Student: The target is the ArnR1-like winged helix-turn-helix domain-containing protein from Candidatus Marsarchaeota group 2: MERQRFDFLNLSVRGLVVLLMTKKKGYICTQDVRKLYSLHKRSKRSAGFLVNMVENGHLKRVARDRYVLTPKAELAIDLLMKRLQLLTQQEIDGKVPQMVTV

The starting nanobody, numbered sequentially along its chain, is: QVQLQESGGGLVQAGGSLRLSCAASGTISNIFGEGWYRQAPGKEREFVATIILYVFENYADSVKGRFTISRDNAKNTVYLQMNSLKPEDTAVYYCAVLLMGPGARAYWGQGTQVTVSS

Modelled complex:
Amino acid sequence: MERQRFDFLNLSVRGLVVLLMTKKKGYICTQDVRKLYSLHKRSKRSAGFLVNMVENGHLKRVARDRYVLTPKAELAIDLLMKRLQLLTQQEIDGKVPQMVTV
Amino acid sequence: QVQLQESGGGLVQAGGSLRLSCAASGTISNIFGEGWYRQAPGKEREFVATIILYVFENYADSVKGRFTISRDNAKNTVYLQMNSLKPEDTAVYYCAVLLMGPGARAYWGQGTQVTVSS
Repeated sequence: MERQRFDFLNLSVRGLVVLLMTKKKGYICTQDVRKLYSLHKRSKRSAGFLVNMVENGHLKRVARDRYVLTPKAELAIDLLMKRLQLLTQQEIDGKVPQMVTV
Repeated sequence: QVQLQESGGGLVQAGGSLRLSCAASGTISNIFGEGWYRQAPGKEREFVATIILYVFENYADSVKGRFTISRDNAKNTVYLQMNSLKPEDTAVYYCAVLLMGPGARAYWGQGTQVTVSS
């Protein structure tokens, strides 16, 4: 049940954070990723990360170092937000307030 | 053990403001999101606002522009700043934390009463 809500994105947690930041900002660049994950300013890992998200259909490159959400990613985020807004209606019966056991 | 504790509720006149706080006692890992929900007498609990993965704020249409969710990462505390309050905002407000992982788990606070008089 839980995994089905995230299967829309088929993404790591880091990938989801990048998509959400892109949705919030309207675009994303390598500097944003480096700041988000505290990467060295010359790290090439941020560019590789964004290229991989383009290859997987989550981002579209629209200019040098500028990436926007694909329509697929926009829809997936919108559906995620809708599910979270309905959480109390769908999951309350199975999930009551409880303490975390560490 | 981890518990959520809301505070900041009370009685306020229409047009006024309140700031709700939600503090976690203990350590919570793998947080997907934190949020505020509310329940008025005779109604189902409804969504107010969430902040997802510390970066994305989402609001119910009825509160957009008036309410702001925020987080103090150092204090592990989530806030709901409520401005331009209306009698329709009267409800018990609950803090929630949604965890990542198998079998989505939510933690709910005990609630704090907000009453907005005309």

Tutor: All structures and outcomes here are computed predictions, plausible but unverified by measurement.

Student: In the first round, how does I52P/F56A/L99I fare against the starting template?

Tutor: Far worse, by prediction. In the template, binder Ile52 and Phe56 in CDR2 share target Leu20 and Met81, with Phe56 also reaching Lys23 and Lys24. Binder Leu99 has no stable partner. The variant cannot be placed reliably, so lost hydrophobic coverage and a proline-distorted backbone are only possible explanations.

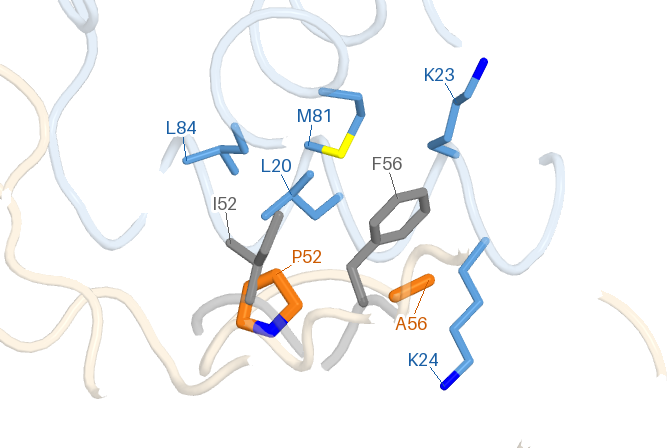
F56A and I52P are overlaid on the earlier pose near target Leu20, Lys24 and Met81, with old side chains gray, new ones orange and target residues blue. Only one of the repeated predictions is pictured each time, with dashes for its possible hydrogen bonds; the text counts only contacts that most of the models share.

Student: True or false: G101N/P102A/A106L weakens binding.

Tutor: False; predicted binding barely shifts, so the template stays. These CDR3 positions start with faint contacts at most. Binder Leu106 gains target Glu91, while Phe47 and Tyr107 lose target Gln85 and Met99, perhaps an even trade.

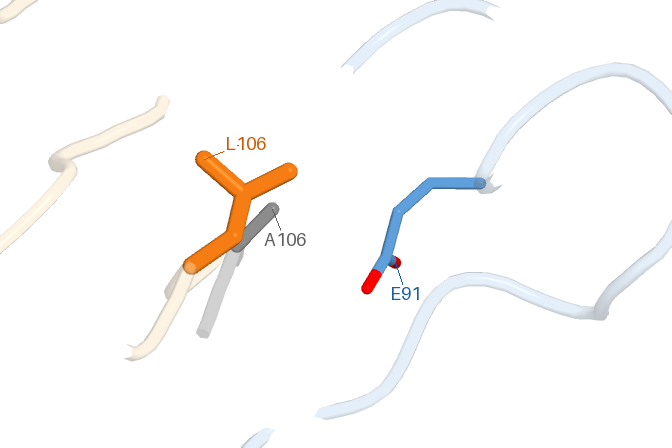
A106L is shown beside target Glu91.

Student: Would I52V be a step backward?

Tutor: No, a predicted step forward, and it becomes the template. Valine, one carbon smaller, still rests against target Leu20 and Met81. The pose adjusts: binder Val55 gains target Leu20, and binder Tyr37 moves from target Thr88 to Leu87. The smaller branched side chain may let CDR2 settle more comfortably against the helices.

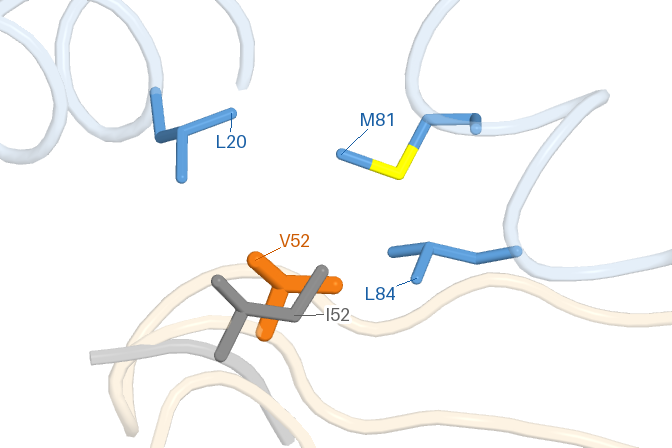
I52V is shown with target Leu20, Met81 and Leu84.

Student: How does V55P/G103T/R105W compare with that template?

Tutor: It is predicted to fare worse. Binder position 55 keeps its backbone hydrogen bond to target Lys24 but loses Val17, Leu20 and Met21. Binder Trp105 reaches target Pro97 and Thr103 grazes Arg5, yet binder Val52 and Leu53 both leave target Leu20. The loosened CDR2 packing probably outweighs the gains, though no change is isolated.

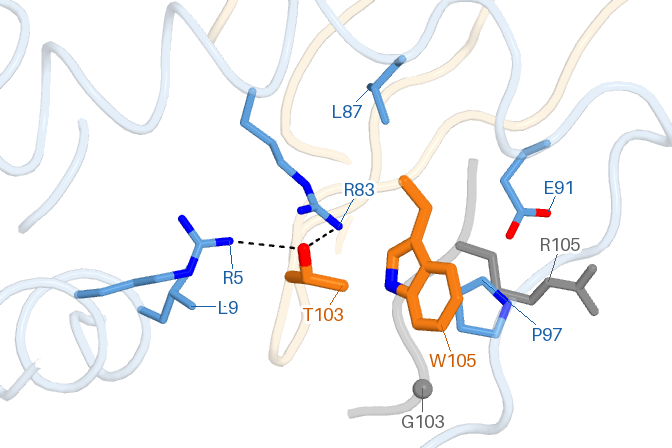
R105W and G103T are shown near target Arg5, Glu91 and Pro97, with the old binder overlaid on the new pose.

Student: True or false: L53I makes a weaker binder.

Tutor: True, as modelled. Isoleucine touches the same target residues, Leu16, Val17 and Leu20, but the pose shifts. Binder Thr50 and Leu98 gain target Leu84, while binder Glu57 loses its salt bridge to Lys24. Branching nearer the backbone may suit this patch less well.

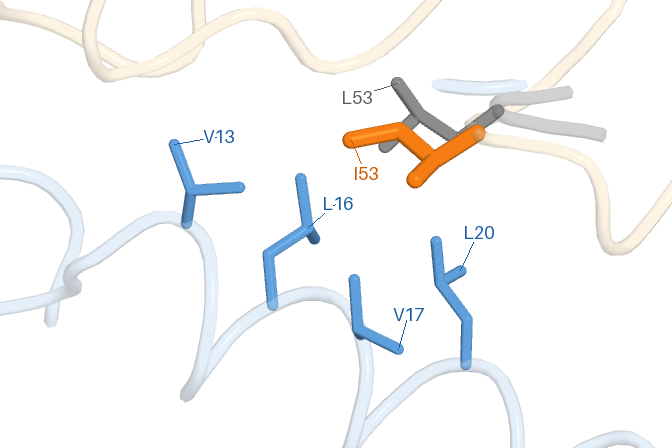
L53I is shown against target Val13, Leu16, Val17 and Leu20.

Student: Would G33S/F56Y set the binder back?

Tutor: No, it is a predicted advance, and both changes join the template. Binder position 33 has no lasting contact before or after, and Tyr56 keeps phenylalanine's target partners, Leu20, Lys23, Lys24 and Met81. A ring with a polar tip plausibly suits hydrophobic residues bordered by lysines, but the contacts do not reveal which change helps.

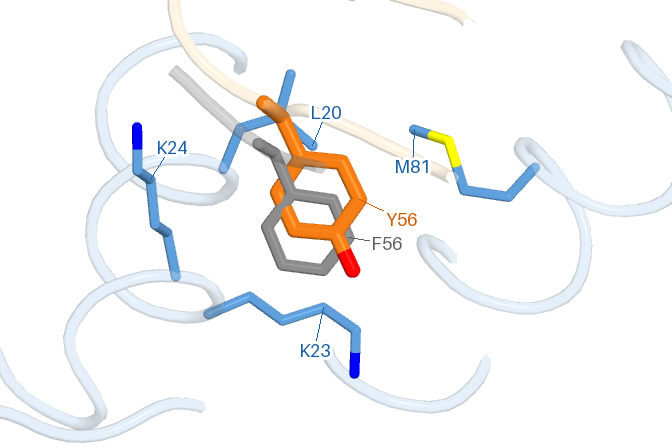
F56Y is shown among target Leu20, Lys23, Lys24 and Met81.

Student: How does F32N fare?

Tutor: Worse, in the prediction. Binder Phe32 in CDR1 lies against target Leu80, Leu84 and Met99, whereas asparagine holds none of them. Binder Ser33 and Leu98 move onto target Leu84, but apparently cannot compensate for a small polar amide replacing a hydrophobic side chain.

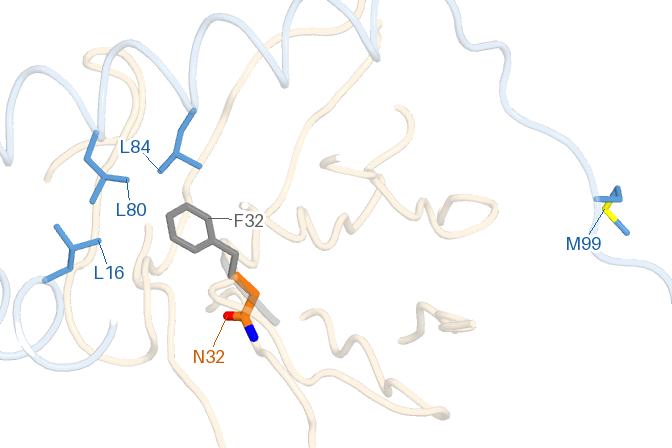
F32N is shown near target Leu80, Leu84 and Met99.

Student: True or false: V52P/L98F/G101A weakens binding.

Tutor: True, predicted binding is far weaker. In the template, binder Val52 covers target Leu20 and Met81, binder Leu98 meets target Val96, and Gly101 has no steady partner. The variant has no dependable pose. Both variants with Pro52 end this way, which casts suspicion on proline, although each carries other changes.

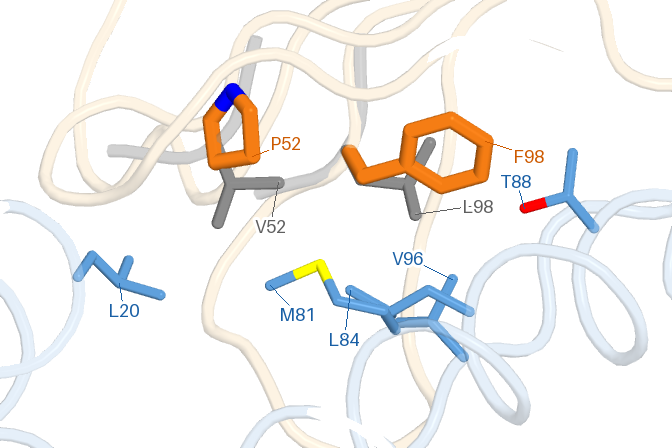
V52P and L98F are overlaid on the earlier pose near target Leu20, Met81 and Val96.

Student: Would P102R be a step backward?

Tutor: No, the prediction is more like standing still, and the template keeps proline. Binder Pro102 only brushes target Gln98, and arginine finds no lasting partner for its charge.

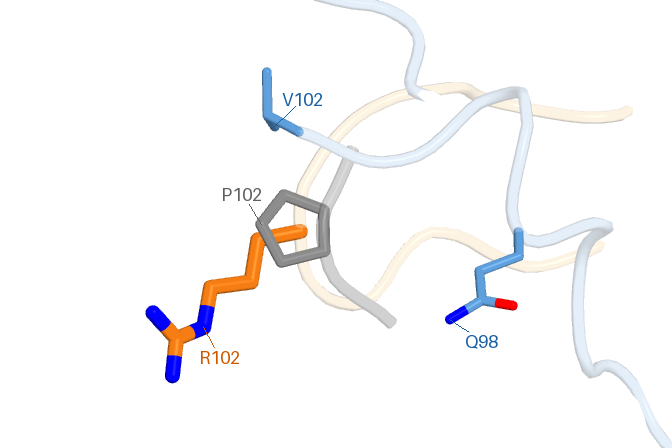
P102R is shown near target Gln98 and Val102.

Student: How does F32Y/N58Q/A106Y do against the template?

Tutor: Far worse, as computed. Binder position 32 trades target Leu80, Leu84 and Met99 for Val100. Two previously marginal positions engage, Gln58 with target Thr88 and Tyr106 with target Glu91 and Val96, but binder Val52 loses target Leu20 and Met81. The new contacts seem poor substitutes for that hydrophobic patch, though no single change can be blamed.

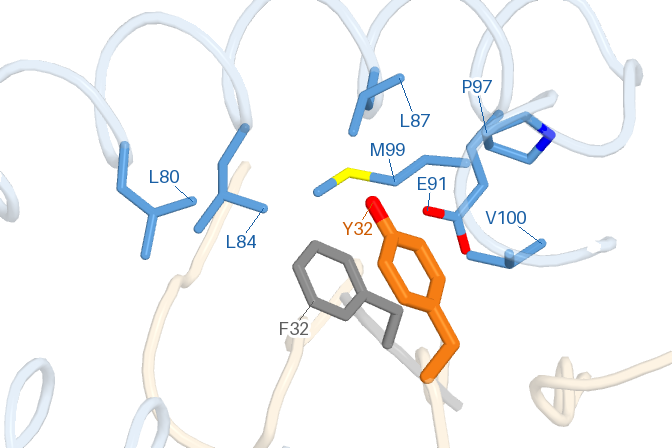
F32Y is shown with target Leu80, Leu84, Met99 and Val100.

Student: True or false: E57Q costs binding strength.

Tutor: False; expected binding hardly moves, and the template keeps Glu57. Its salt bridge to target Lys24 becomes a hydrogen bond, suggesting that a neutral polar partner serves this lysine about as well.

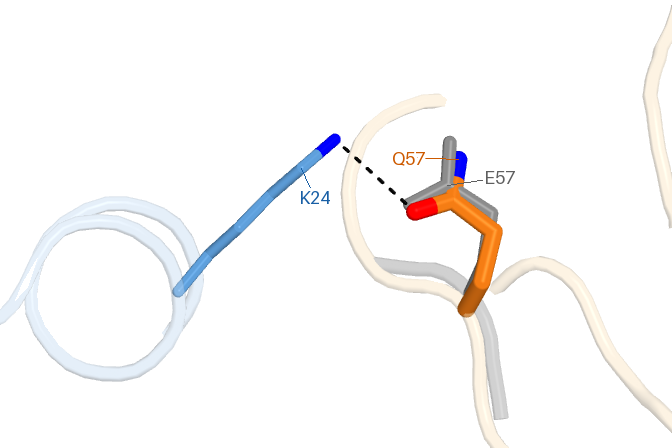
E57Q is shown beside target Lys24.

Student: Would R105A lose ground?

Tutor: No, it is predicted to hold level and is not kept. Binder Arg105 only skims target Gly94 and Val96, and alanine makes no stable contact. Binder Phe32 also loses target Met99, and Leu98 loses Val96, so the target's tail seems to contribute little.

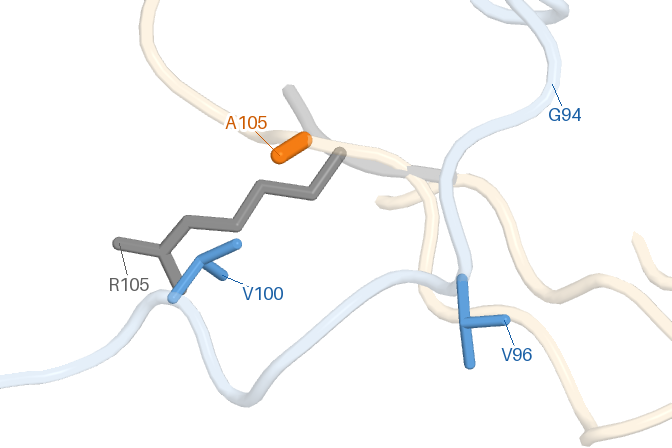
R105A is shown near target Gly94, Val96 and Val100.

Student: How does V52F/A104L/R105S fare?

Tutor: The prediction is far worse. Binder position 52 leaves target Leu20 and Met81 for Leu84, Gln85 and Thr88. Binder position 104 moves from target Val96 to Glu91, and Ser105 is unengaged. The ring may be too bulky for valine's site, though the accompanying changes could contribute.

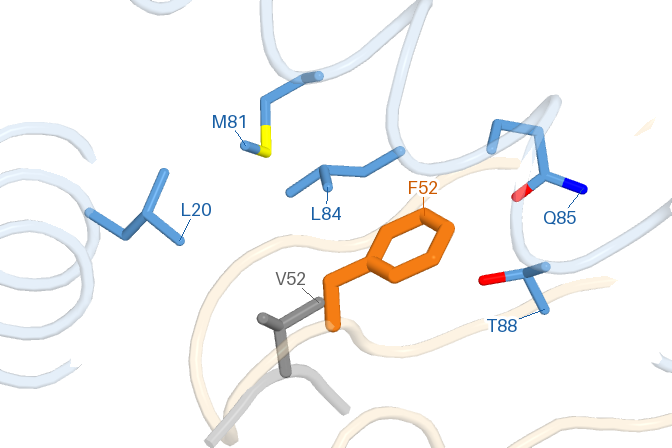
V52F is shown with target Leu20, Met81, Leu84, Gln85 and Thr88.

Student: True or false: L53Y makes a weaker binder.

Tutor: True, by prediction. Tyrosine keeps target Leu16, Val17 and Leu20 and adds Val13, while binder Leu98 loses target Val96. The contacts alone do not explain the decline. Since isoleucine also does worse, this nonpolar patch may prefer leucine's particular shape.

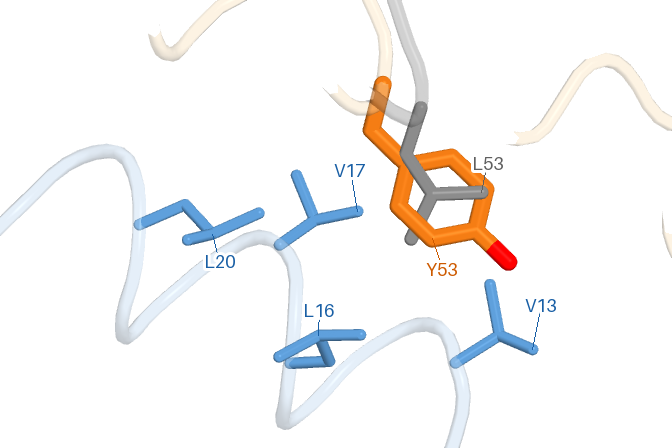
L53Y is shown against target Val13, Leu16, Val17 and Leu20.

Student: Would M100L/A106N be a step backward?

Tutor: No, computed binding stands about still, and so does the template. Binder Leu100 preserves methionine's hydrophobic contact with target Val13. Binder position 106 merely swaps glancing contacts with target Gly94 and Val96 for others with Leu87, Thr88 and Glu91.

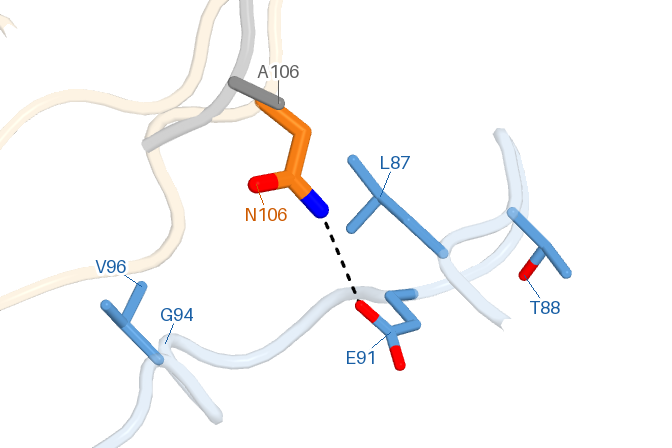
A106N is shown near target Leu87, Thr88, Glu91, Gly94 and Val96.

Student: How does F32I/M100L/P102R compare?

Tutor: It is predicted to fare better and becomes the template. Binder Ile32 keeps target Leu84 but gives up Leu80 and Met99. Binder Leu100 leaves target Val13, and Arg102 has no steady partner. In the shifted pose, binder Tyr37 gains target Gln89 and binder Ala106 gains Thr88 and Glu91, while Tyr56 loses target Lys24. M100L and P102R appear earlier in neutral variants, which hints at Ile32, but it is never tested alone.

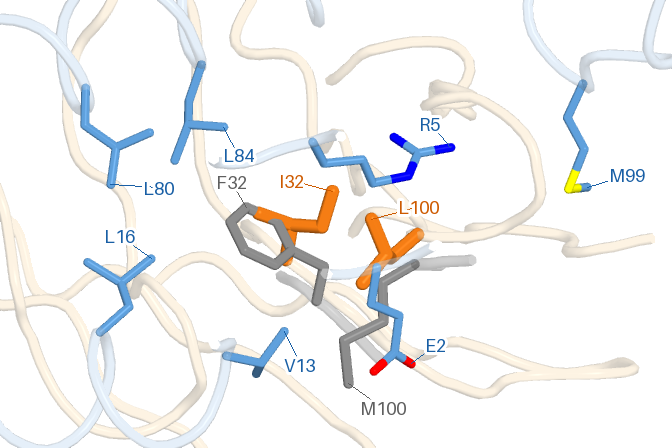
F32I and M100L are shown with target Val13, Leu80, Leu84 and Met99.

Student: Which design is best overall?

Tutor: The one carrying F32I/G33S/I52V/F56Y/M100L/P102R. It is predicted to bind far better than the start, with moderate confidence in its interface: QVQLQESGGGLVQAGGSLRLSCAASGTISNIISEGWYRQAPGKEREFVATIVLYVYENYADSVKGRFTISRDNAKNTVYLQMNSLKPEDTAVYYCAVLLLGRGARAYWGQGTQVTVSS

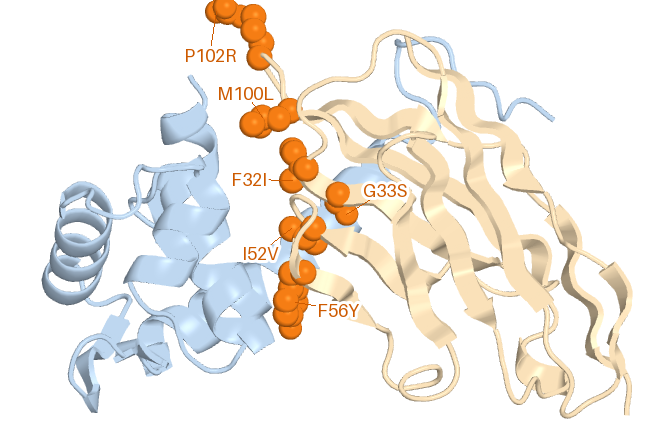
The final complex shows the target in pale blue, the binder in pale orange and side chains that differ from the start as orange spheres.

Student: So what does this target want from a binder?

Tutor: The predictions favor a closely fitted, hydrophobic CDR2 over target Leu16, Val17, Leu20, Met21 and Met81. On the binder, that means a small branched valine at 52, leucine at 53, valine at 55 and an aromatic ring at 56, here tyrosine. Target Lys24 takes a backbone hydrogen bond from binder Val55 and accepts glutamate or glutamine at 57.

They also favor a nonpolar side chain at binder position 32 against target Leu84, with binder Tyr37, Phe47, Leu98, Ala106 and Trp108 lining the target from Leu84 to Ile92. Binder positions 102 and 105 tolerate the single changes tried.

The predictions argue against asparagine at 32 and isoleucine or tyrosine at 53. From combined changes only, they also discourage proline at 52 or 55, phenylalanine at 52, alanine at 56 and tyrosine at 32. New contacts elsewhere do not appear to repay pulling binder Val52 away from target Leu20 and Met81.